The target was a bacterial chorismate mutase.

Target sequence: MKVIRGAITTENTREDIFKDTVILIEEIMRRNGLKKENLISIFFSATKDLTAAYPAEAVRKEMEFDDVPMMCFQEMEVNGSLPKCIRVAIFTNIDEKQEVKHVYLKEAKNLRPDLA

Starting minibinder: GESDFEAAEERLADFLRALIESGASAKASLKIVFDDDYDPEETAELMEEVLMSAFLEALESDGDQPYDTTFEVTFVFNQNGEEKEYTIPFQIFR

The two are predicted to dock like this:
Amino acid sequence: MKVIRGAITTENTREDIFKDTVILIEEIMRRNGLKKENLISIFFSATKDLTAAYPAEAVRKEMEFDDVPMMCFQEMEVNGSLPKCIRVAIFTNIDEKQEVKHVYLKEAKNLRPDLA
Amino acid sequence: GESDFEAAEERLADFLRALIESGASAKASLKIVFDDDYDPEETAELMEEVLMSAFLEALESDGDQPYDTTFEVTFVFNQNGEEKEYTIPFQIFR
């Protein structure tokens, strides 16, 4: 089982959270050659300044991931952490030998400058 | 210390498993107390990893659950004789 991680920054509106969550998940799936059948579960976290929507709702409704179990939680507030950030961990059934490509978008690129 | 953390891990995993296996659509809560001086950021990261592992393990048990199950975990840290509470809401989509 391989875990693929990513993050994106957004604005605290339902529309922006939905749009940016979909952008992040689509890019992860594209870079790793994923299909829905490869997804075991998706874990989202969001910083406390993002309260307008659940990222998992965006994926369920906009990408029709009805059969993928998901969990969303609110990150503990930490001084100096990146604000307005959605983070994701995708648990997949892809080949153990496959190279995983983590994806950090927008201001979240600052979390892994070595990958940009 | 460390024994408190291991007990918290087990309680969290058992709680989540029971929640998922019951298929309940009710709000549930769990309170975990750390009596030692734990670093909140480090503790939160470890608890998130515990939750992810527990969720995956519970999915293997083939329980039916509603799409909108909500739960909360309250962490209590005793720092210099003062209790501080942090309540983290979680939402399961299945």

All structures were predictions, and the rankings drawn from their interfaces were computed rather than measured.

## Mutant 1

The first replacement was T to V at position 43, in the binder's second helix, where threonine had no consistent contact with the target. The mutant ranked higher and became the running best. Valine lay against target M76, as binder F75 and I88 now did too. Exchanging a hydroxyl for a methyl probably suited the nonpolar methionine.

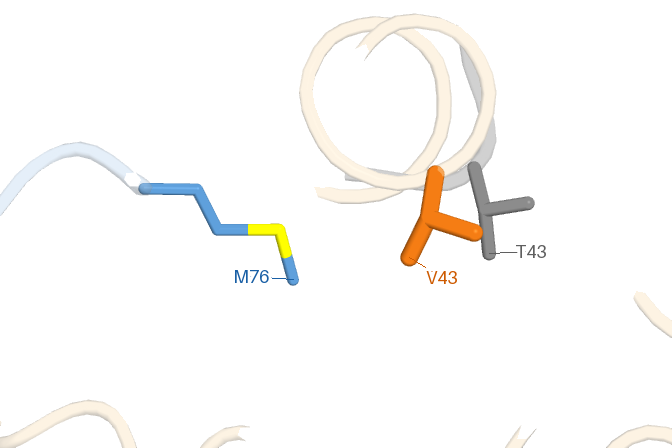
T to V at position 43 beside target M76, with the old side chain gray, the new one orange and the target blue. Here and below, any dashes link polar atoms that lie close in one sampled model; the description keeps to bonds found in a majority of the models.

## Mutant 2

The same helix received A to K at position 44 and L to I at position 59, whose old residues touched target M76 and P69, respectively. The pair came out ahead in the prediction, and both were kept. Lysine stretched across target E75, M76 and V78 and formed a salt bridge with E75, despite nearing the positive R87. Isoleucine stayed on target P69. The lysine's added contacts seemed the likelier cause, but neither replacement was tested alone.

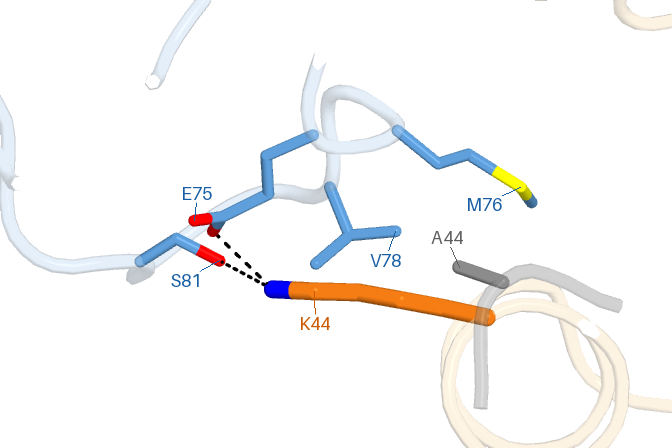
A to K at position 44, with target E75, M76, V78 and S81.

## Mutant 3

R to K at position 94 replaced an arginine at the end of the binder's third strand that hydrogen-bonded with target R60 through its backbone. This ranked lower than the running best and was dropped. Lysine only grazed target R60 and P69. The charge was unchanged, so arginine's longer, broader side chain may have helped position the strand's end.

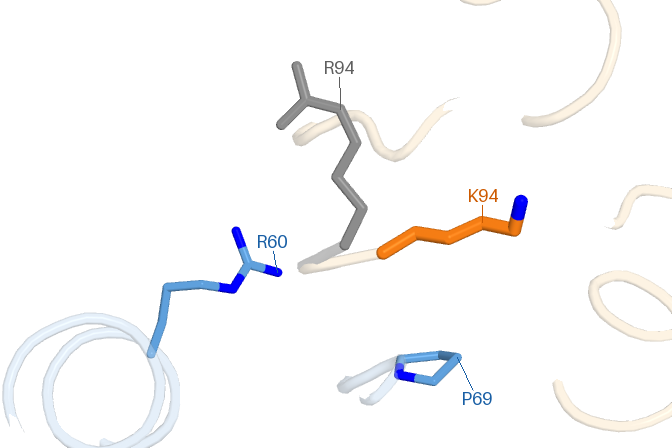
R to K at position 94, with target R60 and P69.

## Mutant 4

This mutant combined E to Y at position 48 with L to F at position 56. The glutamate had rested on target F73, and the leucine on target M1, F43 and F91. It fell far behind, and neither replacement was retained. Tyrosine touched target F43 and F73, while phenylalanine traded target F43 for I40. Two added rings may have crowded an already aromatic patch, though either could have been responsible alone.

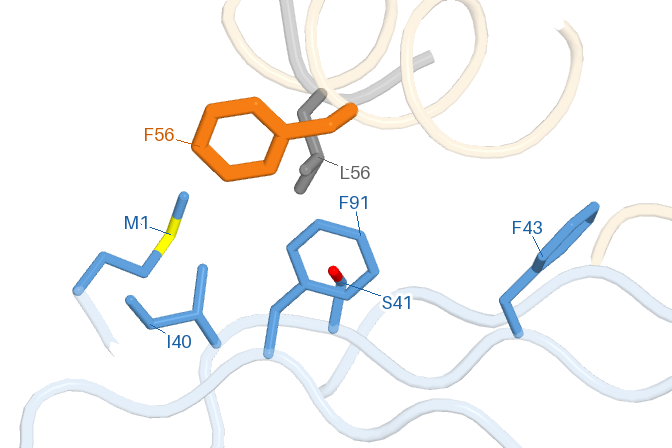
L to F at position 56, with target M1, I40, F43 and F91.

## Mutant 5

M to L at position 52 altered a helix residue nestled against target F43, A89 and F91. The mutant ranked far lower, so methionine stayed. The binder could not be placed reliably on the target, leaving no contacts to interpret. Possibly the shorter, forked leucine fitted poorly where flexible methionine had reached in.

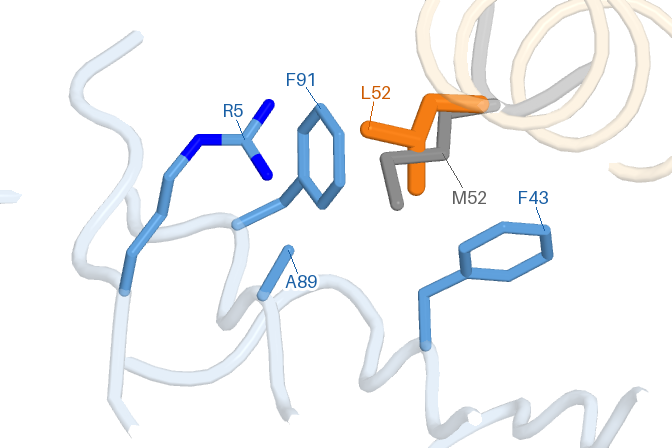
M to L at position 52, with target R5, F43, A89 and F91.

## Mutant 6

In the third strand, F to I at position 93 removed a ring that touched target Y54, A56, E57, R60, M70 and C72. This came out ahead and became the running best. Isoleucine touched only target R60 and M70, preserving the backbone hydrogen bond to M70. Elsewhere, binder T70 met target Y54 and binder R94 met target D67, while binder F71 and I88 lost contacts. Isoleucine's preference for strands may have outweighed the lost packing.

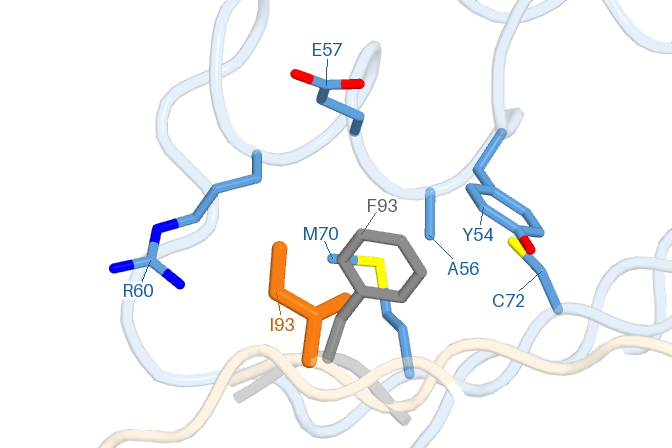
F to I at position 93, with target Y54, R60, M70 and C72.

## Mutant 7

Next came F to I at position 55, where the helix presented a ring to target F43, P69, M70 and M71. The prediction put it far behind the running best, and it was discarded. No dependable binding arrangement emerged. Isoleucine probably could not fill the broad space occupied by the ring, and it also suits helices less well than strands.

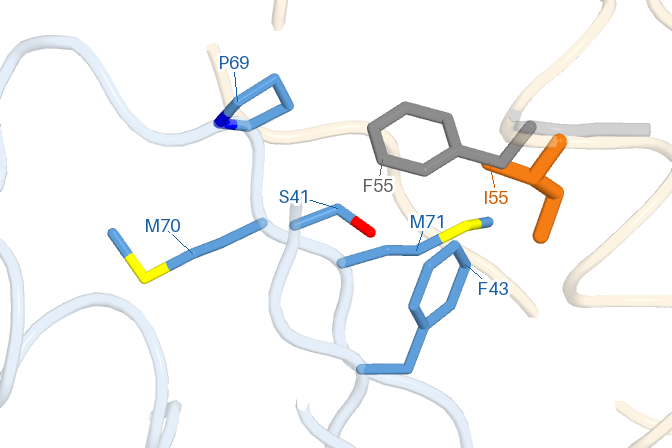
F to I at position 55, with target F43, P69, M70 and M71.

## Mutant 8

F to Y at position 77 accompanied Q to Y at position 91. The phenylalanine had no lasting target contact, while the glutamine touched target Y54 and paired with the backbone of C72. The mutant ranked higher, and both tyrosines were carried forward. Binder Y77 only brushed target M76, but binder Y91 kept the backbone bond and covered target Y54, A56 and C72. That wider packing plausibly helped, although its effect was not isolated.

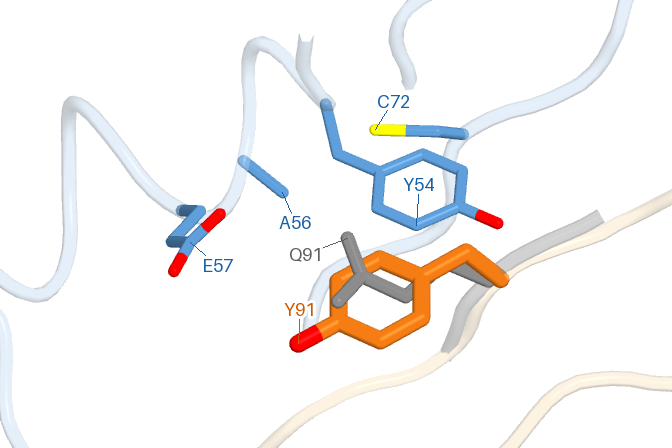
Q to Y at position 91, with target Y54, A56, E57 and C72.

## Mutant 9

F to Y at position 55 added a hydroxyl to the ring lying among target F43, P69, M70 and M71. It came out behind, and phenylalanine remained. Tyrosine kept those neighbors and even hydrogen-bonded to the backbone of target M70. The new bond may not have repaid the cost of taking a hydroxyl out of water into a largely nonpolar site.

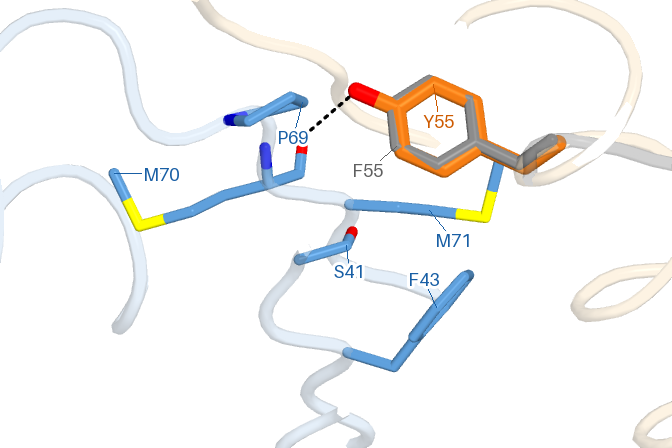
F to Y at position 55, with target F43, P69, M70 and M71.

## Mutant 10

F to V at position 90 shrank a strand residue that lay against target M71 and F73. Ranking higher, this mutant became the running best. Valine retained only target M71, and binder M52 lost touch with target F91, so the contacts did not explain the gain. As at position 93, a compact side chain branching near the backbone may have let the strand settle better.

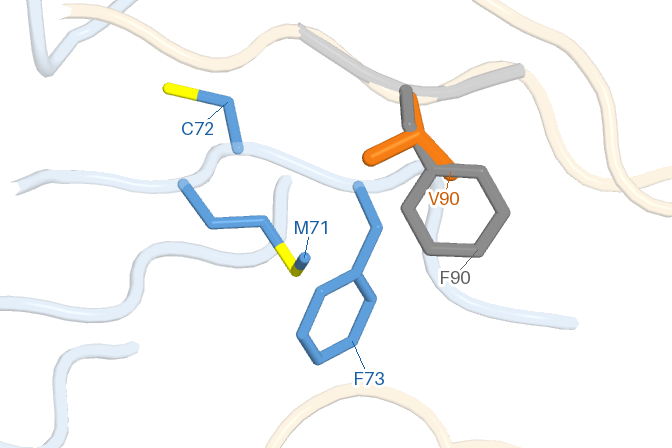
F to V at position 90, with target M71, C72 and F73.

## Mutant 11

The replacements were E to L at position 41 and Y to L at position 86, where the old residues touched target V78 and M76, respectively. The mutant ranked about level and was not adopted. Binder L41 made no regular contact, but binder P40 picked up target V78, and binder L86 still met target M76. Similar overall packing may explain the tie.

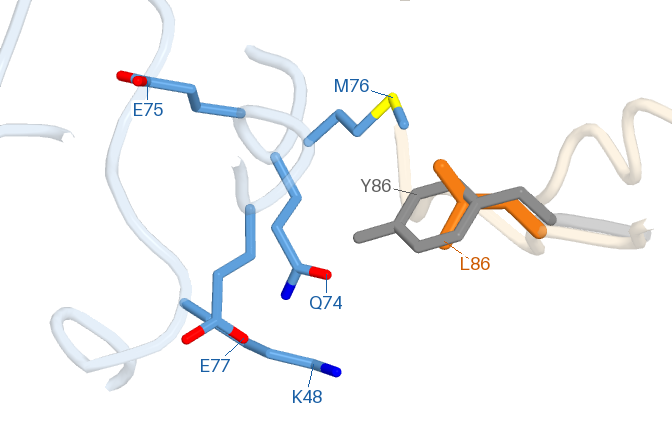
Y to L at position 86, with target Q74, E75, M76 and E77.

## Mutant 12

L to E at position 51 was paired with I to L at position 59, a return to the starting residue. The outgoing side chains touched target F73 and P69, respectively. The pair ranked lower and was set aside. Both contacts survived, but the salt bridge from binder R94 to target D67 disappeared. Putting a charge against the target's F73 ring was a likely cost, though the reversal at position 59 could also have contributed.

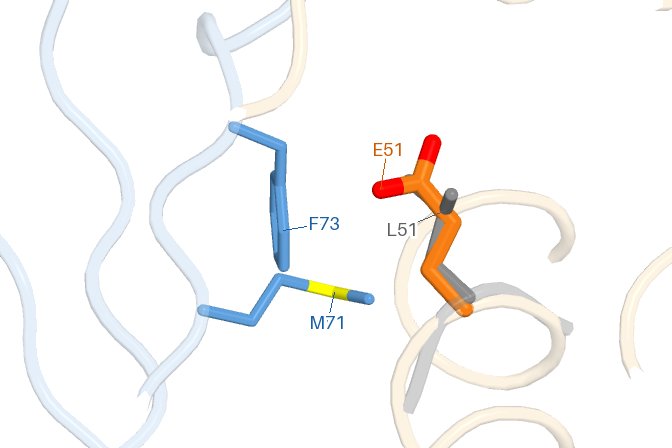
L to E at position 51, with target M71 and F73.

## Mutant 13

This mutant carried Y to R at position 67 and V to R at position 90. The tyrosine had skimmed target P69, and the valine had sat on target M71. It came out far behind, leaving the running best in place. The modelled complex was too uncertain to give contacts. A long, charged residue at the nonpolar position 90 site seemed the likelier problem, but the two effects could not be separated.

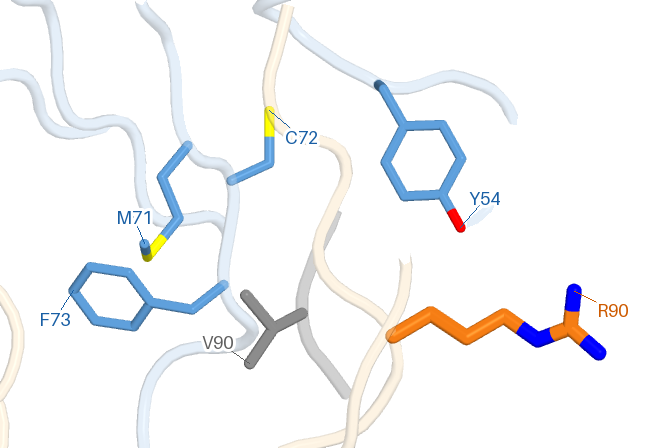
V to R at position 90, with target Y54, M71, C72 and F73.

## Mutant 14

L to I at position 56 reshaped a side chain resting on target F43 and F91. The ranking hardly moved, and leucine was retained. Isoleucine reached the same two rings, suggesting that the site accepted either nonpolar shape at this size.

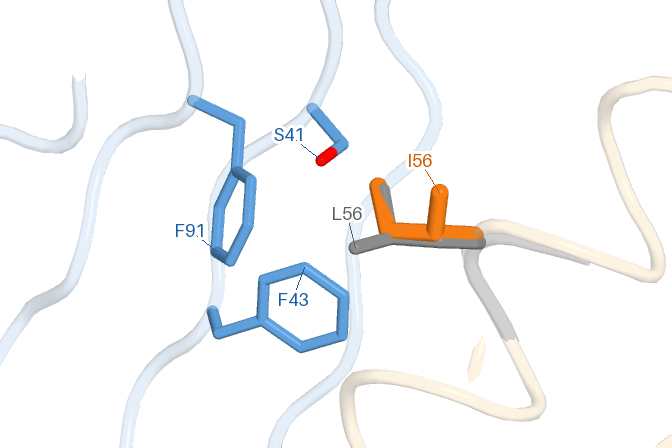
L to I at position 56, with target S41, F43 and F91.

## Mutant 15

Y to F at position 67 removed the hydroxyl from a residue in glancing contact with target P69. The mutant finished roughly even with the running best and was not kept. Phenylalanine was just as peripheral, so the hydroxyl probably mattered little. Binder R94 lost its salt bridge to target D67, suggesting that this bridge was dispensable too.

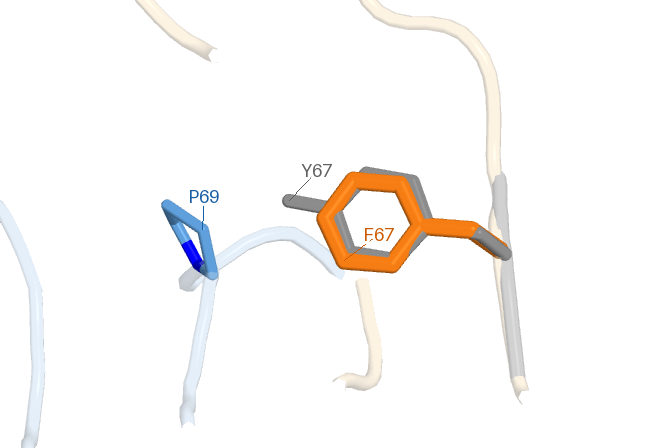
Y to F at position 67, with target P69.

## Mutant 16

M to Y at position 52 replaced a methionine that by now leaned only on target F43. The two designs ranked about equally, and methionine stayed. Tyrosine reached target F43, F73 and F91, and binder L51 gained target M71. The flat ring may have offered reach that leucine lacked, although the extra contacts brought no predicted advantage.

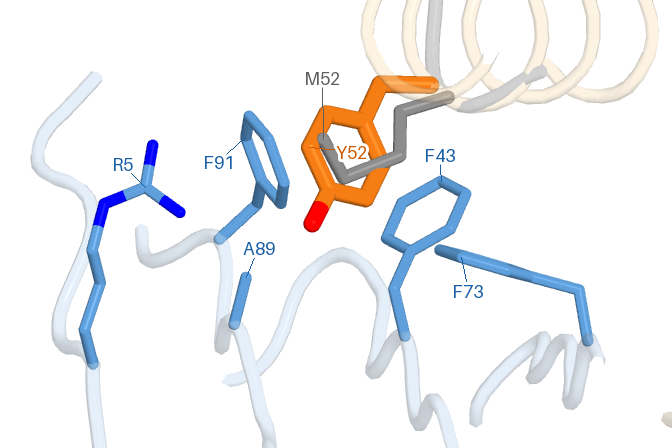
M to Y at position 52, with target F43, F73, A89 and F91.

## The resulting design

Mutant 10 was the overall best, ranking far higher than the start with a confidently predicted interface. It carried the new binder residues V43, K44, I59, Y77, V90, Y91 and I93.

Final sequence: GESDFEAAEERLADFLRALIESGASAKASLKIVFDDDYDPEEVKELMEEVLMSAFLEAIESDGDQPYDTTFEVTFVYNQNGEEKEYTIPVYIIR

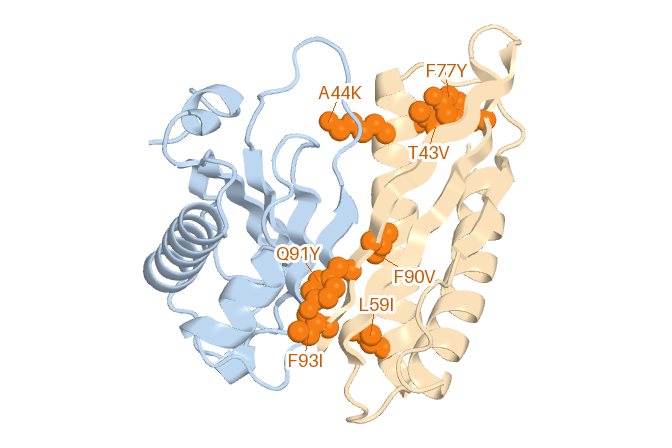
The final complex, with the target pale blue, the binder pale orange and side chains that differ from the start as orange spheres.

## What the predictions favored

The binder's second helix and third strand carried the interface. Along the helix, the predictions favored valine at position 43 against target M76 and phenylalanine at 55 among target F43, P69, M70 and M71. Against target F43, they accepted methionine or tyrosine at binder position 52 and leucine or isoleucine at 56. Paired replacements gave less direct support for lysine at 44 near target E75, leucine at 51 on target F73 and isoleucine at 59 on target P69.

Along the strand, binder positions 89, 91 and 93 formed backbone hydrogen bonds with target Q74, C72 and M70. The predictions favored compact, branched nonpolar residues at binder positions 90 and 93, arginine over lysine at 94 and, less certainly, tyrosine at 91 against target Y54.

They argued against leucine at binder position 52 and isoleucine or tyrosine at 55. On paired evidence only, they also discouraged added rings at 48 and 56, and charges at 51 or 90. Overall, they appeared to favor side chains shaped to fit each nonpolar patch over those that simply touched more of the target.